Designing a nanobody against a plasmid stabilization protein

A tyrosine stands on a helix of the target, a plasmid stabilization protein from Pseudomonadota. Beside it runs a loop bearing a glutamate and an isoleucine, followed by strands that carry several arginines.

Target sequence: MTSVELGRGAIDDLDRITDFLMAHDADNAVERKDELLDALRVLTYAPEIGRRAGTGTRELVVGRAARGYVVRYRYVPRADVAVVISIRHQRESR

Starting nanobody, the first lead: QVQLVESGGGLVQPGGSLRLSCAASGFTFADYERLSLGWFRQAPGQGLEAVAAISNKSDEAYYADSVKGRFTISRDNSKNTLYLQMNSLRAEDTAVYYCAASGTDDDDPDYSLEYWGQGTLVTVSS

Predicted complex (target, then binder):
């Protein structure tokens, strides 16, 4: 199975998203964060399912509705690892 | 000319079952060592959600938590078709379901597959 690793930028993005969830939906923030992290597991099974987003990078939308996130990642075939570069809310500019 | 064509959608009562098919033409699943296949869905007014996915990198399939135990993804290389068996359907499963295929040539990373079907509607309603 492909391993999934969070890069420094993705970790920072996850912290920002967690802070947002705590400020706007505190009662469900942990569940929403866990759903996001669990959705990244798609990459352990199908690392190249994301659409190409640039040289060597891919994007995948995970989650649903207003809680959808765009995950940008790079798949490194020789190491069989997907490195998550960034995570943003689907409606963020970028 | 590559196509992915979904079929099998329709109106079904809660608790019912449907089997979605995604027939591929213009390429052959078995010819690509690095091929990822998946089902995505989009409910009205909502974003796209990954439902299930498989690839040559794992003997196991990914399932979203909302469908685990109810949905089964599979593929038949001899028919060049991806399937989604959907059991115990709920109203929240109502969506347009899309098939996707993506892969990369190991010898030339600039040549890759990236195709989506046009979608098939599943409506779960009394």
């Amino acid at each position: 199975m492909t391993s999934v690793e969070l890069g420094r930028g993705a970790i920072d993005d996850l912290d920002r998203i967690t802070d947002f969830l705590m400020a706007h939906d505190a009662d469900n923030a942990v569940e929403r964060k866990d759903e996001l992290l669990d959705a990244l597991r798609v990459l352990t099974y199908a690392p190249e399912i994301g659409r190409r987003a640039g040289t060597g990078t891919r994007e995948l939308v995970v989650g649903r509705a207003a809680r959808g996130y765009v995950v940008r990642y790079r798949y490194v075939p020789r190491a069989d690892v997907a490195v998550v570069i960034s995570i943003r809310h689907q409606r963020e500019s970028r | 000319q590559v196509q992915l064509v979904e079929s099998g959608g329709g109106l079904v009562q809660p608790g019912g079952s449907l089997r979605l098919s995604c027939a591929a033409s213009g390429f052959t699943f078995a010819d690509y060592e690095r091929l990822s296949l998946g089902w995505f869905r989009q409910a009205p007014g909502q974003g796209l959600e990954a439902v299930a996915a498989i690839s040559n990198k794992s003997d196991e399939a990914y399932y979203a938590d909302s469908v685990k135990g109810r949905f089964t993804i599979s593929r038949d290389n001899s028919k060049n078709t991806l399937y989604l068996q959907m059991n115990s359907l709920r109203a929240e499963d109502t969506a347009v379901y899309y098939c996707a295929a993506s892969g990369t040539d190991d010898d030339d990373p600039d040549y890759s597959l990236e195709y989506w079907g046009q979608g098939t509607l599943v409506t779960v309603s009394s």

Every structure and binding verdict here comes from computation, not experiment. Numbering is sequential along each chain rather than by an antibody scheme, and residues belong to the binder unless marked as the target's.

1. Problem: Is complex formation favoured or disfavoured by Ala61Ile? Solution: Strongly disfavoured, in the prediction. Ala61 in CDR2 grazes target Tyr45, and with isoleucine the binder cannot be placed reliably. The branched side chain may not fit.

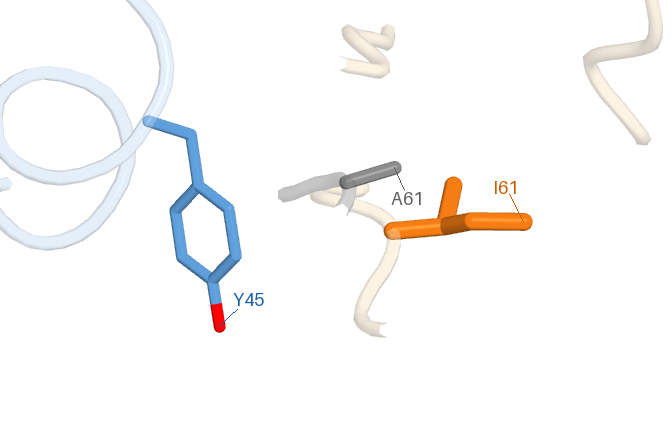
Ala61Ile beside target Tyr45, with the old side chain gray, the new one orange and the target blue. In every panel, a dashed line is a polar contact in that particular model; the discussion ignores those that don't recur across predictions.

2. Problem: How does Leu37Trp compare with the current lead? Solution: It probably underperforms. Leu37 in CDR1 only brushes target Ile49, and the variant has no dependable binding mode. The bulky indole may disturb the binder's own packing.

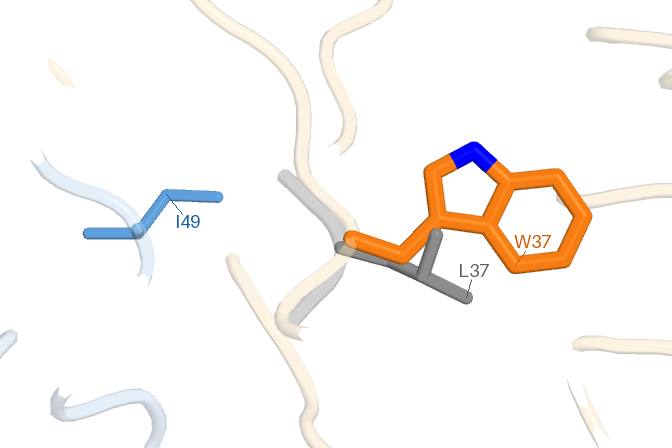
Leu37Trp, overlaid on the earlier design's pose, near target Ile49.

3. Problem: After Ser36Val, does the binder bind more or less avidly? Solution: Less avidly, the model suggests. Ser36 in CDR1 nestles against target Ala46, Glu48 and Ile49 and hydrogen-bonds to the backbone of that glutamate. Valine is larger, lacks the hydroxyl and leaves the docking uncertain.

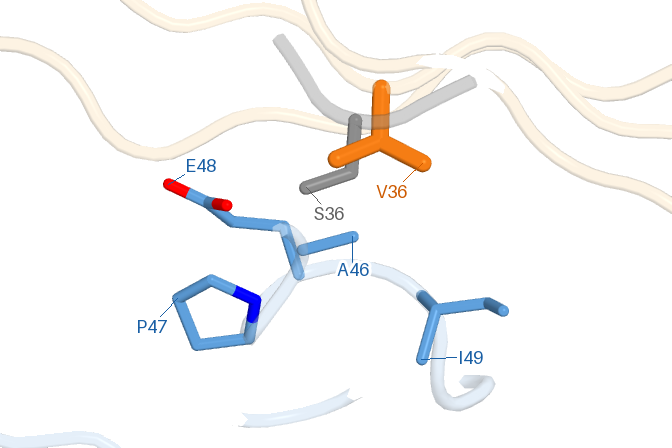
Ser36Val with target Ala46, Pro47, Glu48 and Ile49.

4. Problem: Does Tyr62Phe favour or disfavour the complex? Solution: It is predicted to disfavour it. Tyr62 in CDR2 rests on target Arg41, Val42 and Tyr45, while phenylalanine yields no trustworthy arrangement. The hydroxyl seems to matter, although the contacts do not show why.

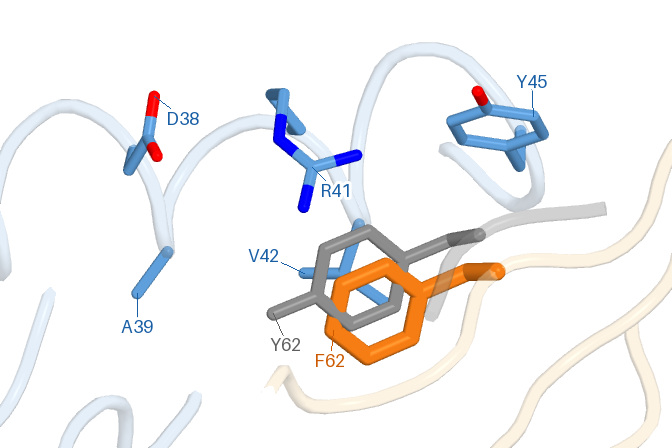
Tyr62Phe facing target Asp38, Arg41, Val42 and Tyr45.

5. Problem: How does Ser102Gly fare against the current lead? Solution: It is predicted to outperform it by far, and becomes the lead. Ser102 in CDR3 hydrogen-bonds to target Arg58 and the target Glu48 backbone, whereas glycine hardly reaches either. Framework Leu48 and Glu49 gain contacts with target Gln90 and Ala65, respectively, as some CDR2 packing disappears. Removing the side chain may let the binder settle more comfortably.

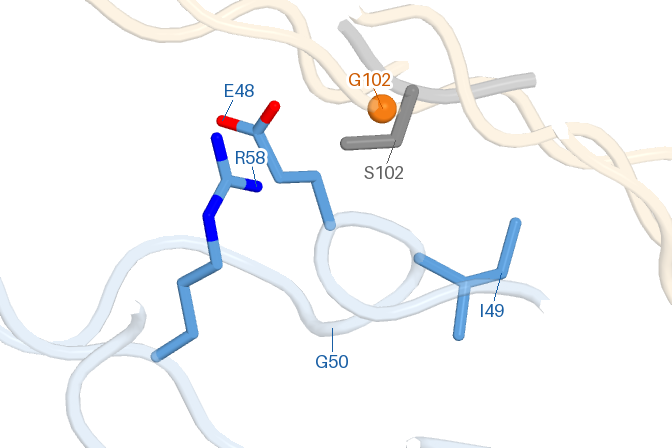
Ser102Gly near target Glu48, Ile49, Gly50 and Arg58.

6. Problem: Is binding more or less avid after Glu114Asp? Solution: More avid, as modelled, and the mutation is kept. Both CDR3 acids touch target Arg51 and hydrogen-bond to the target Arg52 backbone. Aspartate adds a salt bridge to the first arginine and packing against the second, so its shorter reach probably places the charge better. The lost CDR2 packing returns, though Tyr62 and Asp65 let go of target Arg41.

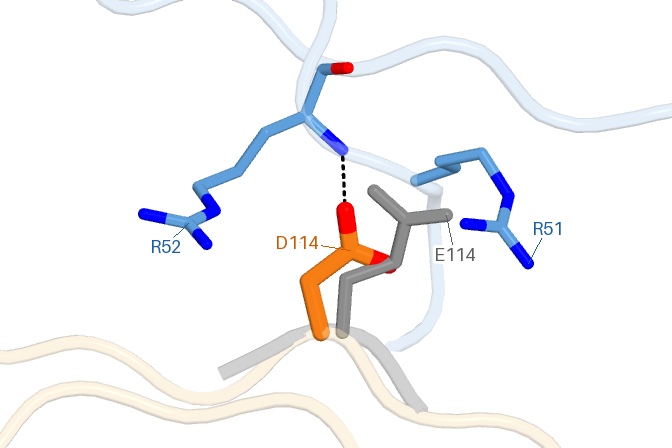
Glu114Asp with target Arg51 and Arg52.

7. Problem: Is complex formation favoured or disfavoured by Ser36Leu? Solution: Heavily disfavoured, by computation. Serine's snug, hydrogen-bonded fit at target Glu48 gives way to an unresolved placement. Leucine is probably too big for the space against this loop.

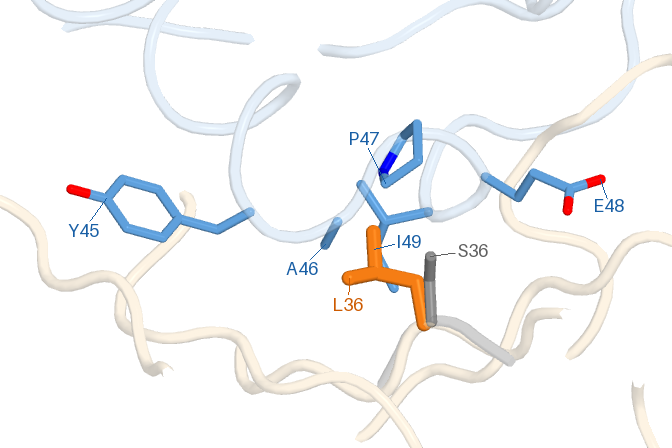
Ser36Leu, overlaid on the earlier design's pose, beside target Tyr45 through Ile49.

8. Problem: How does Gly102Ser + Gly103Tyr + Tyr111Glu compare with the current lead? Solution: It probably falls far short. In CDR3, both glycines skim target Glu48 and Arg58, and Tyr111 has no lasting contact. The variant cannot be docked with confidence. Undoing the helpful Gly102 is a plausible cause, but the three mutations are not separated.

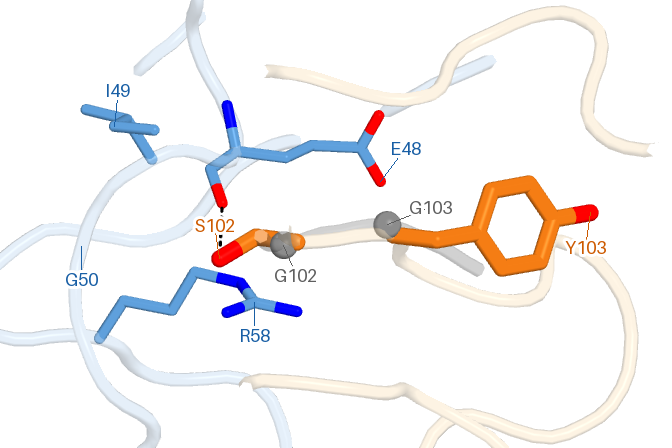
Gly102Ser + Gly103Tyr near target Glu48, Ile49, Gly50 and Arg58.

9. Problem: After Leu113Ala, does the binder bind more or less avidly? Solution: Apparently neither; predicted binding is about unchanged, and the lead stays. Either CDR3 residue only grazes target Arg58, with alanine also brushing target Arg52, so leucine's bulk seems dispensable.

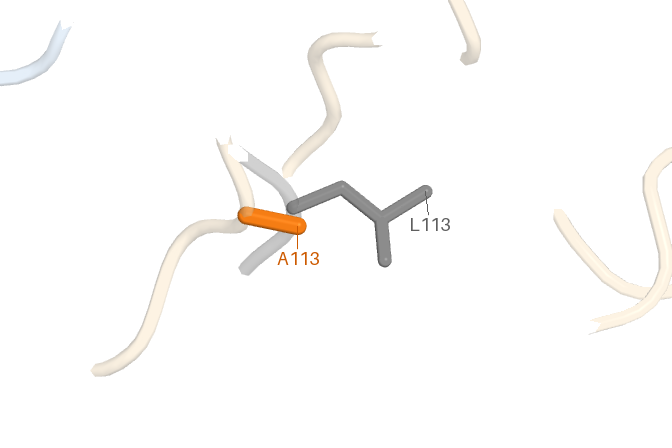
Leu113Ala, with no target residue near enough to draw.

10. Problem: Does Ser58Phe favour or disfavour the complex? Solution: It is computed to disfavour it sharply. Ser58 in CDR2 lies against target Tyr45, but phenylalanine meets target Met1 instead. Ser55 also loses its hydrogen bond to the target Tyr45 backbone, suggesting that the ring displaces CDR2.

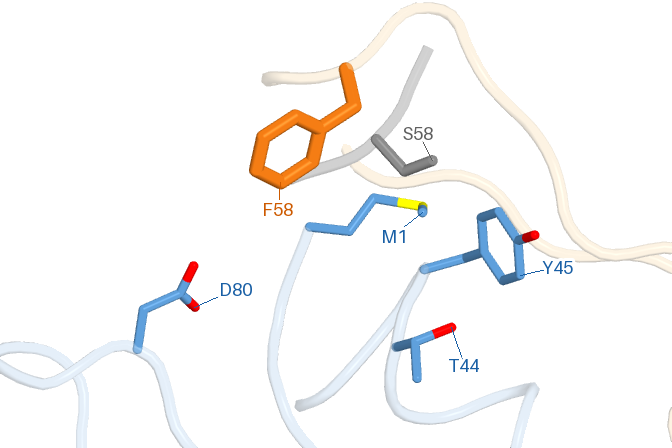
Ser58Phe among target Met1, Thr44, Tyr45 and Asp80.

11. Problem: How does Asn56Gln + Ser112Glu + Leu113Ala fare against the current lead? Solution: It probably outperforms it, and all three mutations carry forward. Glu112 replaces serine's hydrogen bond to target Arg52 with a backbone bond and packing, and the Ala113 backbone bonds to target Arg58. Position 56 in CDR2 has no steady contact before or after, but neighbouring Lys57 gains a salt bridge to target Asp80. No single mutation can take the credit.

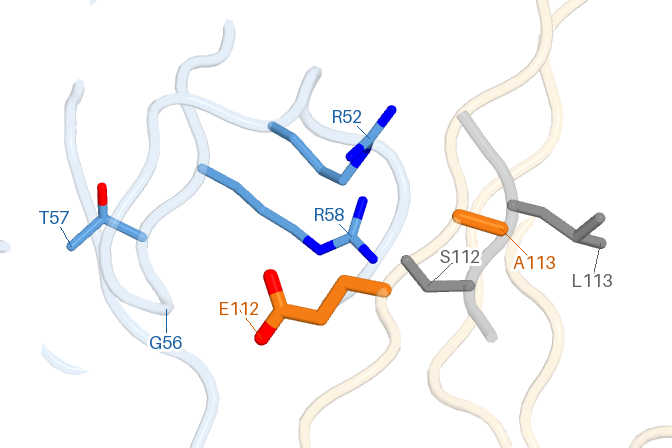
Ser112Glu + Leu113Ala with target Arg52, Gly56, Thr57 and Arg58.

12. Problem: Is binding more or less avid after Glu112Ser? Solution: Neither, as far as the model shows, so Glu112 stays. Serine gives up the backbone bond and packing at target Arg52, keeping only a light touch. The previous gain therefore seems not to require this negative charge.

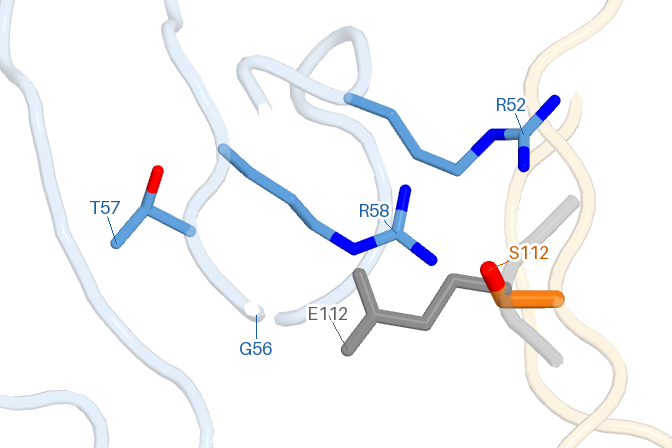
Glu112Ser with target Arg52, Gly56, Thr57 and Arg58.

13. Problem: Is complex formation favoured or disfavoured by Leu37Gly + Ala113Leu + Asp114Ser? Solution: Disfavoured, in the prediction. Gly37 still brushes target Ile49, but Leu113 lacks the backbone bond to target Arg58, and Ser114 forfeits salt bridges to target Arg51 and Arg52. Arg34 also loses its bridge to target Glu48. Lost charge pairing is a likely contributor, though no mutation is isolated.

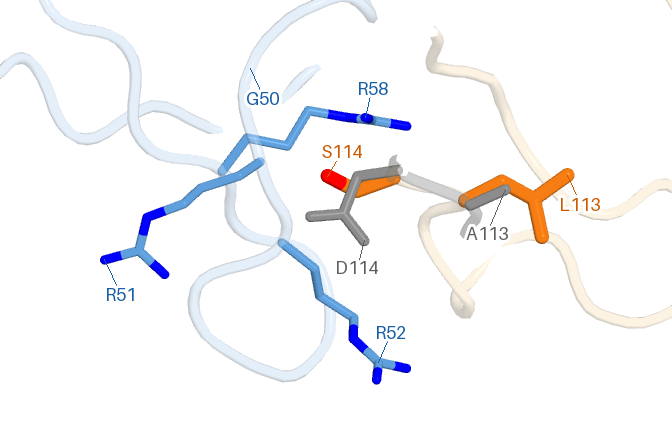
Asp114Ser + Ala113Leu near target Arg51, Arg52 and Arg58.

14. Problem: How does Lys57Arg compare with the current lead? Solution: It probably matches it, and is not adopted. Both positive side chains pair with target Asp80, and arginine's extra hydrogen bond to target Thr2 brings no evident benefit.

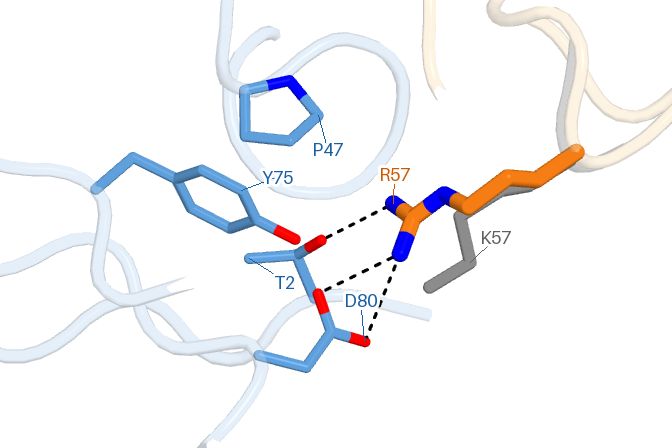
Lys57Arg among target Thr2, Pro47, Tyr75 and Asp80.

15. Problem: After Ser36Thr, does the binder bind more or less avidly? Solution: Much less avidly, the model suggests. Threonine retains a hydroxyl that could bond to the target Glu48 backbone, yet no reliable complex emerges. Taken with valine and leucine, this implies that even one extra methyl group crowds the site.

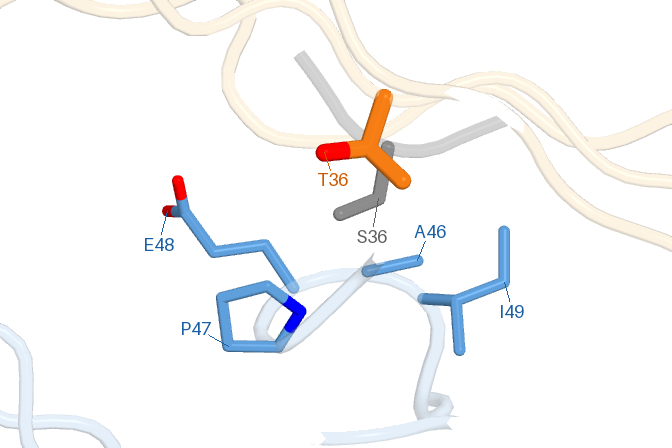
Ser36Thr with target Ala46, Pro47, Glu48 and Ile49.

16. Problem: Does Ile54Trp favour or disfavour the complex? Solution: It is expected to disfavour it. Both residues at this CDR2 position make only glancing contact with target Tyr45 and Ala46, so the contacts leave the decline unexplained.

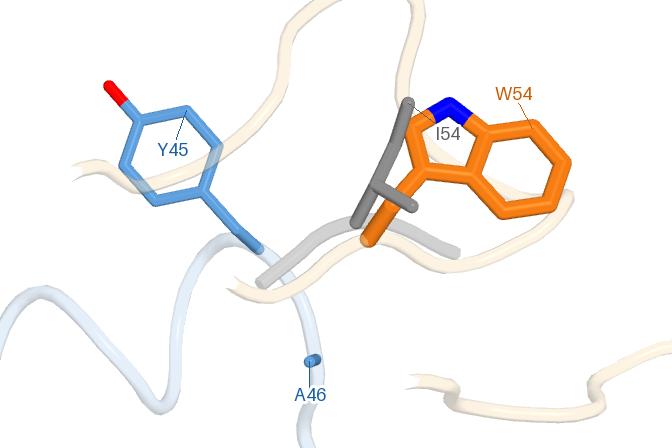
Ile54Trp beside target Tyr45 and Ala46.

17. Problem: How does Ala61Val fare against the current lead? Solution: It probably underperforms by a wide margin. Valine grazes target Tyr45 as alanine does, and small shifts elsewhere hardly explain the drop. Since isoleucine also fares badly, the position may not accommodate a branched side chain.

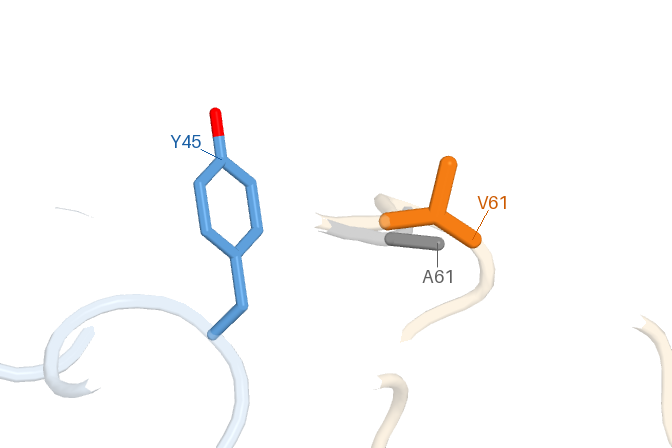
Ala61Val beside target Tyr45.

18. Problem: Is binding more or less avid after Gly103Met? Solution: Apparently neither; modelled binding is much the same, and Gly103 stays. Where glycine only skims the surface, the methionine backbone bonds to target Arg58. Meanwhile target Glu48 gains a hydrogen bond from Ser36 but loses one from Thr104 and its salt bridge with Arg34. These changes may cancel.

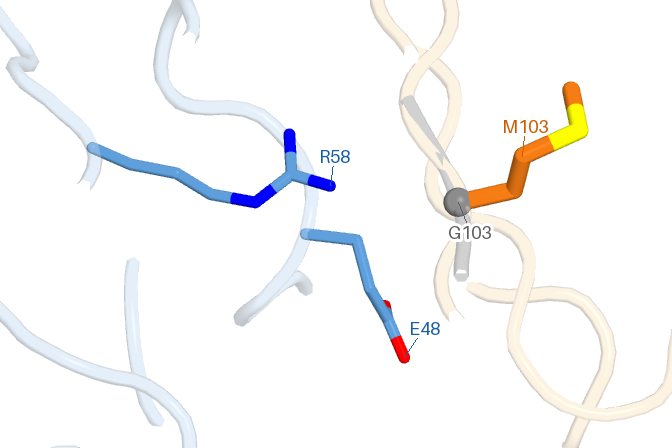
Gly103Met near target Glu48 and Arg58.

The best design is variant 11, carrying Asn56Gln + Ser102Gly + Ser112Glu + Leu113Ala + Glu114Asp. It is predicted to bind far better than the starting nanobody, with a confidently modelled interface.

Final sequence: QVQLVESGGGLVQPGGSLRLSCAASGFTFADYERLSLGWFRQAPGQGLEAVAAISQKSDEAYYADSVKGRFTISRDNSKNTLYLQMNSLRAEDTAVYYCAAGGTDDDDPDYEADYWGQGTLVTVSS

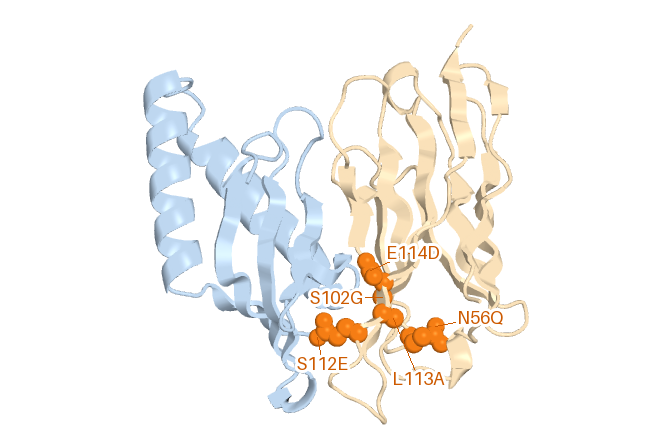
The final complex, with the target pale blue, the binder pale orange and side chains that differ from the start as orange spheres.

The predictions favour small residues against the target's Glu48 loop, specifically serine at 36 and glycine at 102. Around them, Arg34 and Thr104 make polar contacts with that glutamate, and Phe40 covers target Ile49 and Leu60. Near target Tyr45, they favour keeping Tyr62, Ile54 and the compact Ser58 and Ala61. Target Arg51 and Arg52 are best served by a short acid, Asp114, supported by CDR3 backbone bonds to target Arg52 and Arg58. Either lysine or arginine at 57 suits target Asp80, and positions 103, 112 and 113 allow some variation. The changes to avoid are removing the Tyr62 hydroxyl and adding bulk at 36, 37, 54, 58 or 61.